Side-chain substitutions in a minibinder against a TnpB family protein

The target was an RNA-guided endonuclease TnpB family protein from Methanobacteriaceae.

Target sequence: MKVVMYKSFVVRIYPDEVQENFFTNQFGCCRFVFNSFLDAKKKAYTENMEYLSFYDCSAMLTELKKSKTWLKRVDSTGLIESLKNLENAFNRFFNQISKYPSYKNKYNPVQSYKTNNINNNIRINGKCIRLPKVGWIRFRTHQKITGQIQSVTVKRKASGKYFISILCKNVTRHIFKSNNRSCGI

Starting binder sequence: DLSAMVRRLSRRRRPSRRQRLEFLTRWANGLKGMMRNGHSVDEILEFLREHMPPGAFRILRRLVRQ

This is the structural model for those sequences.
């Protein structure tokens, strides 16, 4: 019997100045995409009672990048994840879990984006982690990071310090008949 | 321009009667959540005027006032 388990590891990272500039640009692009497509969704339902799906928005983003070429300079997976966040925000509203989605504010002291491990583009070697487009970044932790990296969320806190949450997947074969619990973040 | 892309999509794709019903049902459900979270009827009606075409507004207004 195979059991799939997920674990997140939160660690501090130490980007250099060029990498910090990349993250600032990434946060801005992700916010731009979220807000722009919130407007697009509003236009569609206001004018035509039409709900733009995540897939509609993804196709439109591909086209938008042809004219707003600066969107190509950041991690594209982060932009797609912004569209997923928007879709989830509407689903939560429709399911009475959350209120109507709000625009993202650039003055929010906490900024974040999520990216995914696609074809091993996120790797750990020693005390460095490689993230798409931004490269190798030093981190510190006493934790042993184990499992297959699925995704990383990058967060800049109000202090200006950077942290990542590394989501890892483990597939193990074991007898799981007690009240053992998996840790999460 | 995303506005132009939305207009092009709308011209090529028109919601069916079933899709329009699904749209109204989802929005009615979200509005019930707004009411449950303490939004007044007046606040919800102002929101609907800004965000819904007239036909959808009239239908959803009826639900809010029940």
């Amino acid at each position: 019997m195979k059991v799939v388990m997920y674990k997140s590891f939160v660690v501090r990272i130490y980007p250099d100045e060029v990498q910090e500039n990349f993250f600032t640009n990434q946060f801005g692009c992700c916010r731009f995409v979220f807000n722009s497509f919130l407007d697009a969704k509003k236009k569609a339902y206001t004018e035509n009672m039409e709900y733009l799906s995540f897939y509609d928005c993804s196709a439109m983003l591909t086209e938008l990048k042809k004219s707003k070429t600066w969107l190509k300079r950041v991690d594209s997976t982060g932009l797609i994840e912004s569209l997923k966040n928007l879709e989830n925000a509407f689903n939560r509203f429709f399911n009475q879990i959350s209120k109507y989605p709000s625009y993202k504010n650039k003055y929010n002291p906490v900024q974040s984006y999520k990216t995914n491990n696609i074809n091993n583009n996120i790797r750990i070697n020693g005390k460095c982690i490689r993230l798409p487009k931004v490269g190798w970044i030093r981190f510190r932790t006493h934790q042993k990071i184990t499992g297959q990296i699925q995704s990383v969320t990058v967060k800049r806190k109000a202090s200006g310090k950077y942290f990542i949450s590394i989501l890892c997947k483990n597939v193990t074969r074991h007898i799981f008949k007690s009240n053992n619990r998996s840790c999460g973040i | 321009d995303l506005s132009a892309m939305v207009r092009r999509l709308s011209r090529r794709r028109r919601p069916s009667r079933r899709q329009r019903l699904e749209f109204l049902t989802r929005w009615a459900n979200g509005l019930k959540g707004m009411m449950r979270n303490g939004h007044s009827v007046d606040e919800i009606l102002e929101f609907l005027r800004e965000h819904m075409p007239p036909g959808a507004f009239r239908i959803l207004r009826r639900l809010v006032r029940q």

All structures and binding effects described here were predicted by computation, and none was measured.

1. The binder substitutions L2Q/R7K/R26L gave a far poorer predicted binder than the starting design, which remained the baseline. Near the binder's N-terminus, L2 had lain against target S36, F37, A40, M60 and L64, a largely nonpolar patch that may suit glutamine poorly. Binder R7 had been near the like-charged target K43, and R26 had rested on target Y51 and F94. No reliable pose emerged, and the three effects could not be separated.

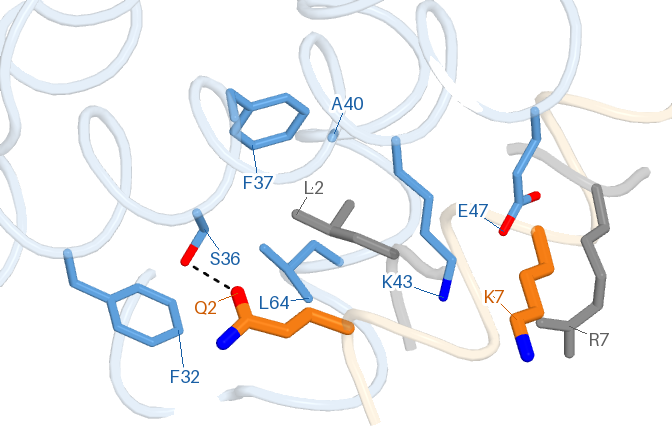
L2Q and R7K near target F37, A40, K43 and L64, with old side chains in gray, new ones in orange and target residues in blue. Only one of the repeated predictions is pictured each time, with dashes for its possible hydrogen bonds; the description keeps to bonds found in a majority of the models.

2. M5R/S10A/F23H came out ahead in the prediction and became the baseline. In binder helix 1, M5 had covered target M60, E63 and L64, whereas R5 only grazed the oppositely charged E63. Binder A10 replaced a hydrogen bond to target E50 with simple packing. In helix 2, F23 had contacted target Y45 and M49, while H23 met Y45 and Y51. Binder P15 also gained target Y51, and R7 no longer approached target K43. This candidate alone could not show which substitution helped.

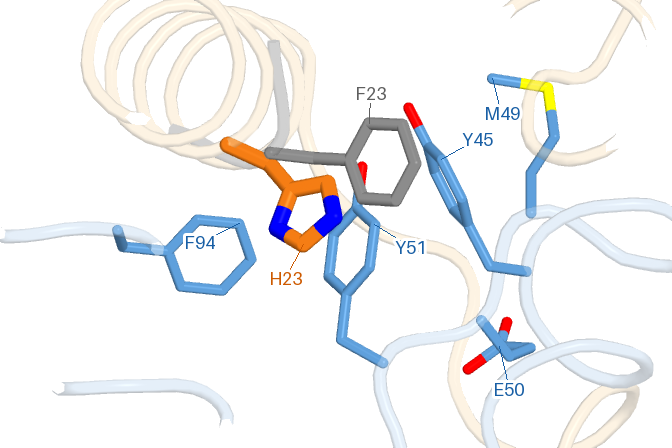
F23H with target Y45, M49, E50, Y51 and F94.

3. With H51N, predicted affinity was lower. Binder H51, in helix 3, had packed against target Y100, but asparagine only brushed target K42, Y45, T46 and Y100. The histidine ring probably offered the tyrosine a broader surface than the small amide could.

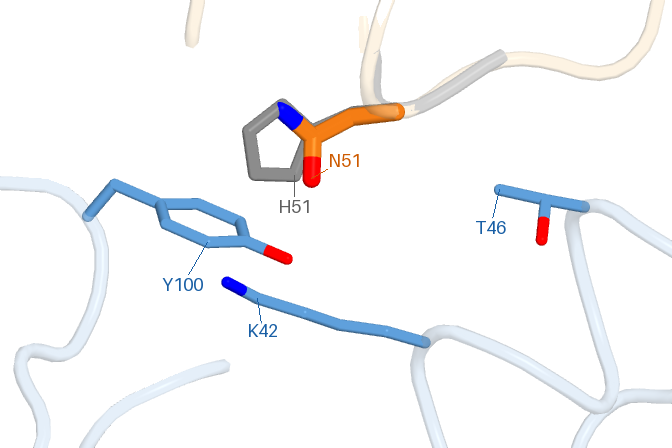
H51N beside target K42, T46 and Y100.

4. M52T ranked far lower. Binder M52, in the loop after helix 3, had leaned on target Y45, and the threonine variant could not be placed reliably. A long, flexible, nonpolar side chain can mold itself to an aromatic ring, and short, branched threonine may have lacked that reach.

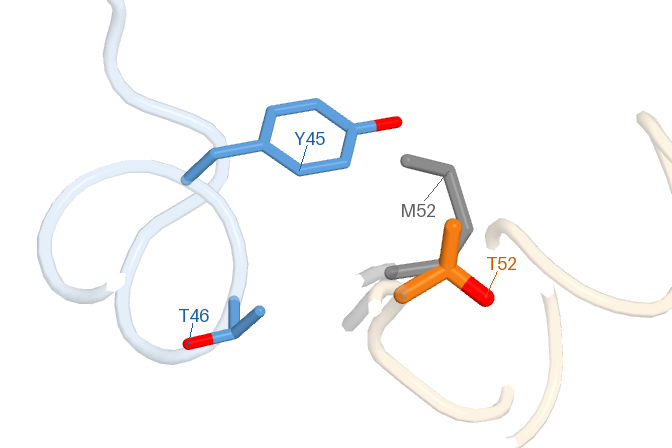
M52T next to target Y45 and T46.

5. W27L/N29Q/K32Y, all in binder helix 2, fell far behind in the prediction. W27 had spanned target F93, F94 and Y100, N29 had hydrogen-bonded to target Q96 and the F94 backbone, and K32 had only skimmed Q96. No dependable pose was found. A smaller side chain at 27 and a longer amide at 29 could each have disturbed this site, although neither was tested alone.

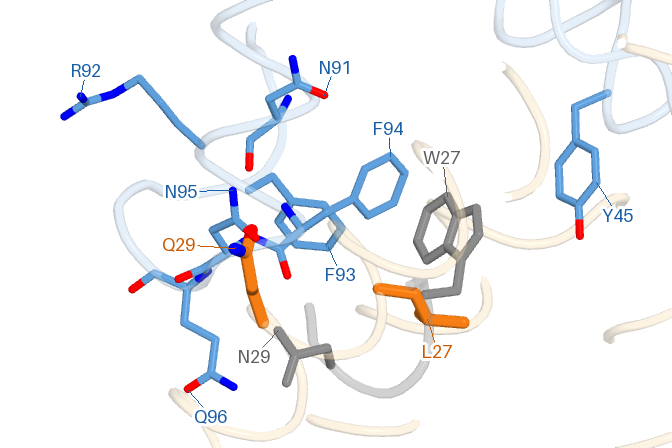
N29Q and W27L near target F93, F94 and Q96, with the variant laid onto the earlier design's pose.

6. R7K/R26S/P53L was a much poorer predicted binder. Binder R7 had hardly reached target N48, but R26 had hydrogen-bonded to target N91 and lain on F94, and loop residue P53 had fitted against target Y45, T46 and M49. The candidate's position on the target was uncertain. Serine's short reach or the loss of proline's rigidity may have contributed.

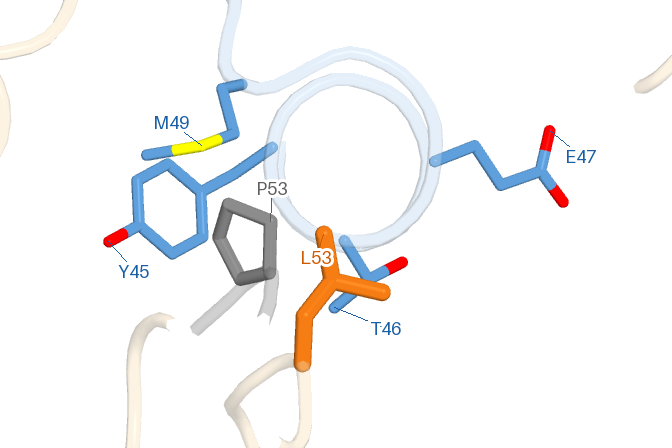
P53L with target Y45, T46, E47 and M49.

7. Predicted affinity dropped sharply with L24I. Both side chains at this helix 2 position made only slight contact with target Y45. Binder R5 gained a hydrogen bond to target S67 and R20 reached target M49, while P15 lost target Y51. These changes did not clearly explain so large a drop. Isoleucine branches close to the backbone and may have fitted the helix less well.

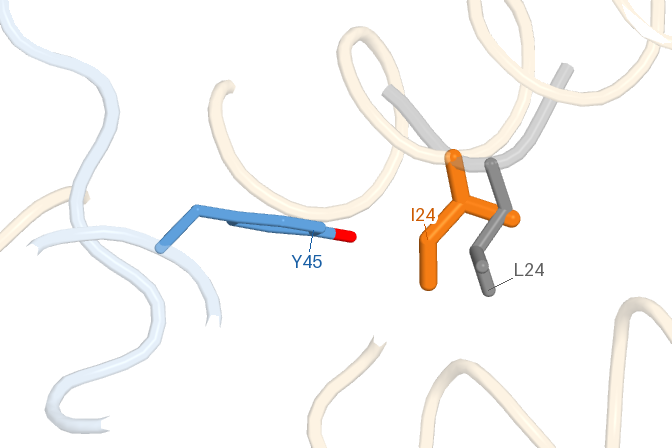
L24I near target Y45.

8. L9V ranked higher and was carried forward as the baseline. In binder helix 1, L9 had packed only on target M60, whereas V9 met A59, M60 and E63. Binder V6 also gained target L64, and A10 gained target D56 and M60. The shorter side chain appeared to let this segment settle more closely against the target helix.

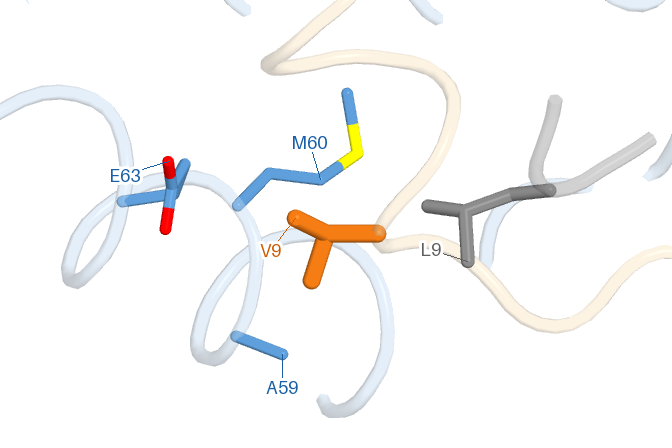
L9V against target A59, M60 and E63, with the old binder laid onto the new pose.

9. H23F, which restored the starting residue, came out far behind in the prediction. Phenylalanine kept histidine's contacts with target Y45 and Y51 and added M49. However, binder P15 lost target Y51, P53 lost target Y45, and R7 again approached the like-charged target K43. The smaller, more polar ring may have fitted better between the tyrosines. This single reversal suggested that H23 had contributed to the gain in candidate 2.

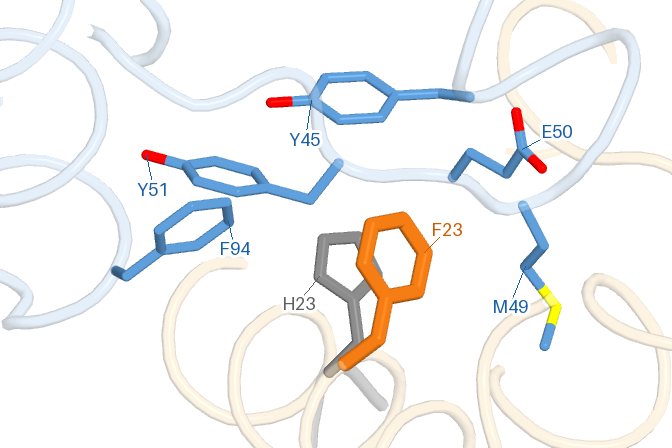
H23F among target Y45, M49, E50, Y51 and F94.

10. V9R/W27F/P53A gave a far lower predicted affinity. Binder R9 retained only target E63 of valine's three partners. F27 kept target F93 and Y100 but exchanged F94 for Y45, and A53 scarcely touched target T46, where proline had met Y45, T46 and M49. Binder P15 again lost target Y51. Looser packing at several sites was a plausible cause, with no one substitution singled out.

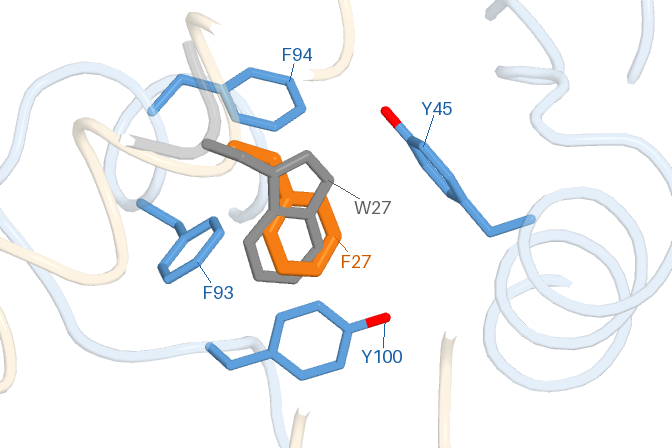
W27F with target Y45, F93, F94 and Y100.

11. L2I/R12M/Q19K ranked far below the baseline. Binder L2 had sat against target F37, A40 and L64, while R12 and Q19 had only grazed target E50 and Y51, respectively. The model yielded no trustworthy pose. Isoleucine's different shape or the loss of a positive charge near E50 might have mattered, but the cause was unresolved.

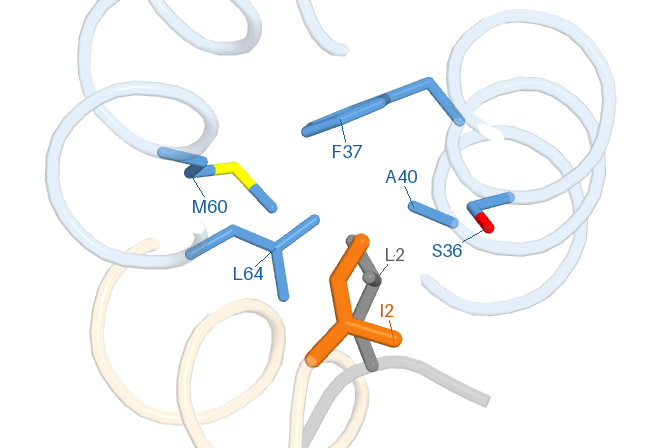
L2I near target S36, F37, A40, M60 and L64.

12. R11F produced a far poorer predicted binder. Binder R11, in the loop after helix 1, had lightly touched target D56, and phenylalanine found no consistent partner. Binder M52 moved from target Y45 to M49, H23 also lost Y45, and P15 lost target Y51. Arginine's charge may have suited the nearby aspartate, though that faint contact did not account for the wider rearrangement.

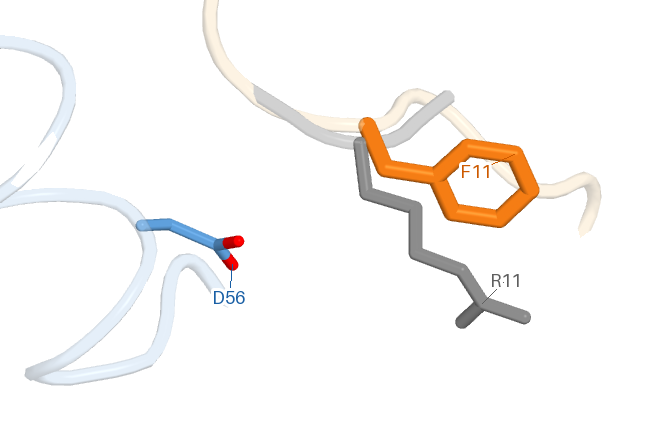
R11F near target D56.

13. R20K/H23F/M52V finished far behind in the prediction. Binder K20 packed on target M49, which arginine had only brushed. Position 23 exchanged target Y51 for M49, and V52 kept little of methionine's contact with target Y45. The binder shifted, and R5 lost the salt bridge to target E63 that it made in the baseline. The result agreed with the separate H23F and M52T candidates but did not isolate any substitution.

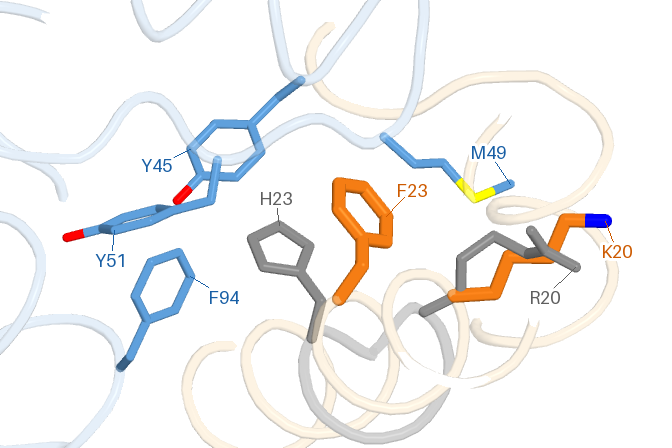
H23F and R20K with target Y45, M49, Y51 and F94.

14. For V6F/R20K/A56I, predicted affinity was much lower. Binder V6 had contacted target M60, E63 and L64, whereas F6 lay on L52, D56 and M60. Binder K20 had no lasting partner, and I56 in helix 4 reached target M49. The salt bridge from binder R5 and the packing of A10 on target D56 and M60 disappeared. The bulky ring may have displaced helix 1, although it was not tested alone.

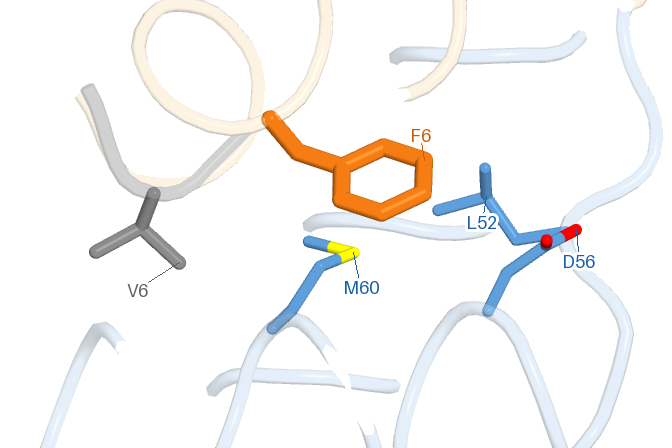
V6F against target L52, D56 and M60, with the old binder laid onto the new pose.

15. A10V/G30M/L31W ranked far lower. Binder A10 had fitted against target D56 and M60, while G30 and L31 in helix 2 had lain at the edge of target F93, with G30 also near F94. No convincing pose was obtained. All three substitutions added bulk, so crowding at the interface or within the binder was a possible explanation.

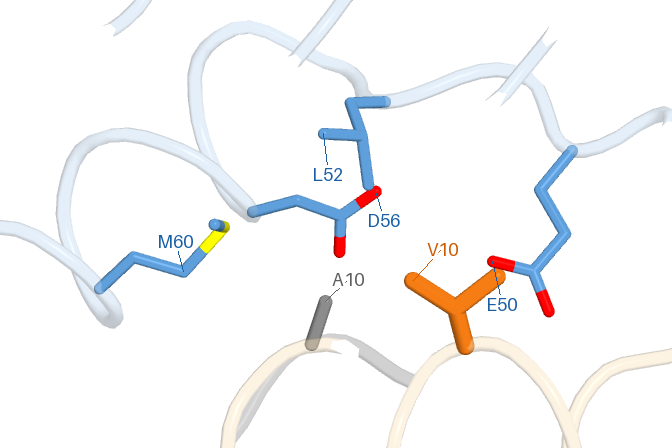
A10V near target E50, L52, D56 and M60, with the variant laid onto the earlier design's pose.

The best design was candidate 8, carrying M5R/L9V/S10A/F23H. It was a far better predicted binder than the starting design, and its interface was modelled with confidence.

Final binder sequence: DLSARVRRVARRRRPSRRQRLEHLTRWANGLKGMMRNGHSVDEILEFLREHMPPGAFRILRRLVRQ

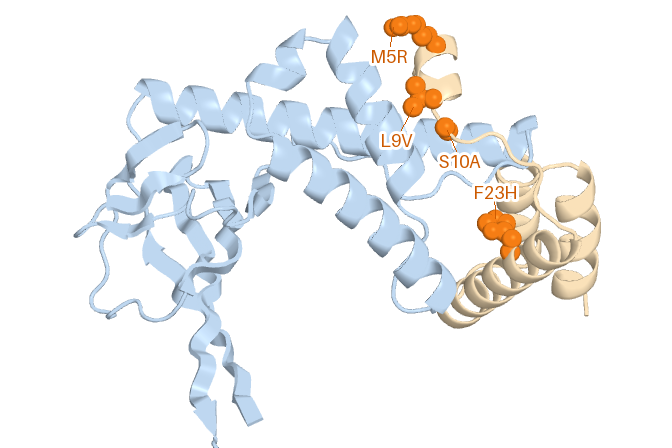
The final complex, with the target in pale blue, the binder in pale orange and the side chains that differ from the start as orange spheres.

The predictions favored close packing on three parts of the target. Along target D56 to L64, the binder used small nonpolar side chains at V6, V9 and A10, with R5 pairing with target E63 and L2 extending to target F37 and A40. Around target Y45 and Y51, the predictions preferred histidine to phenylalanine at binder position 23 and long methionine to threonine at 52, with P15 and P53 packed alongside. On target F93, F94 and Y100, the binder placed W27, M34, F47 and H51, bordered by hydrogen bonds from R26 to target N91 and from N29 and R36 to target Q96.

Single substitutions supported V9, H23, H51 and M52, as well as R11 and L24 despite their slight contacts. The other preferences rested on combined substitutions or modelled contacts alone. The predictions argued against shortening the side chains that met target Y45 and Y100 and, less directly, against adding bulk opposite target M60 or accepting new contacts at the cost of the packing between binder P15 and target Y51.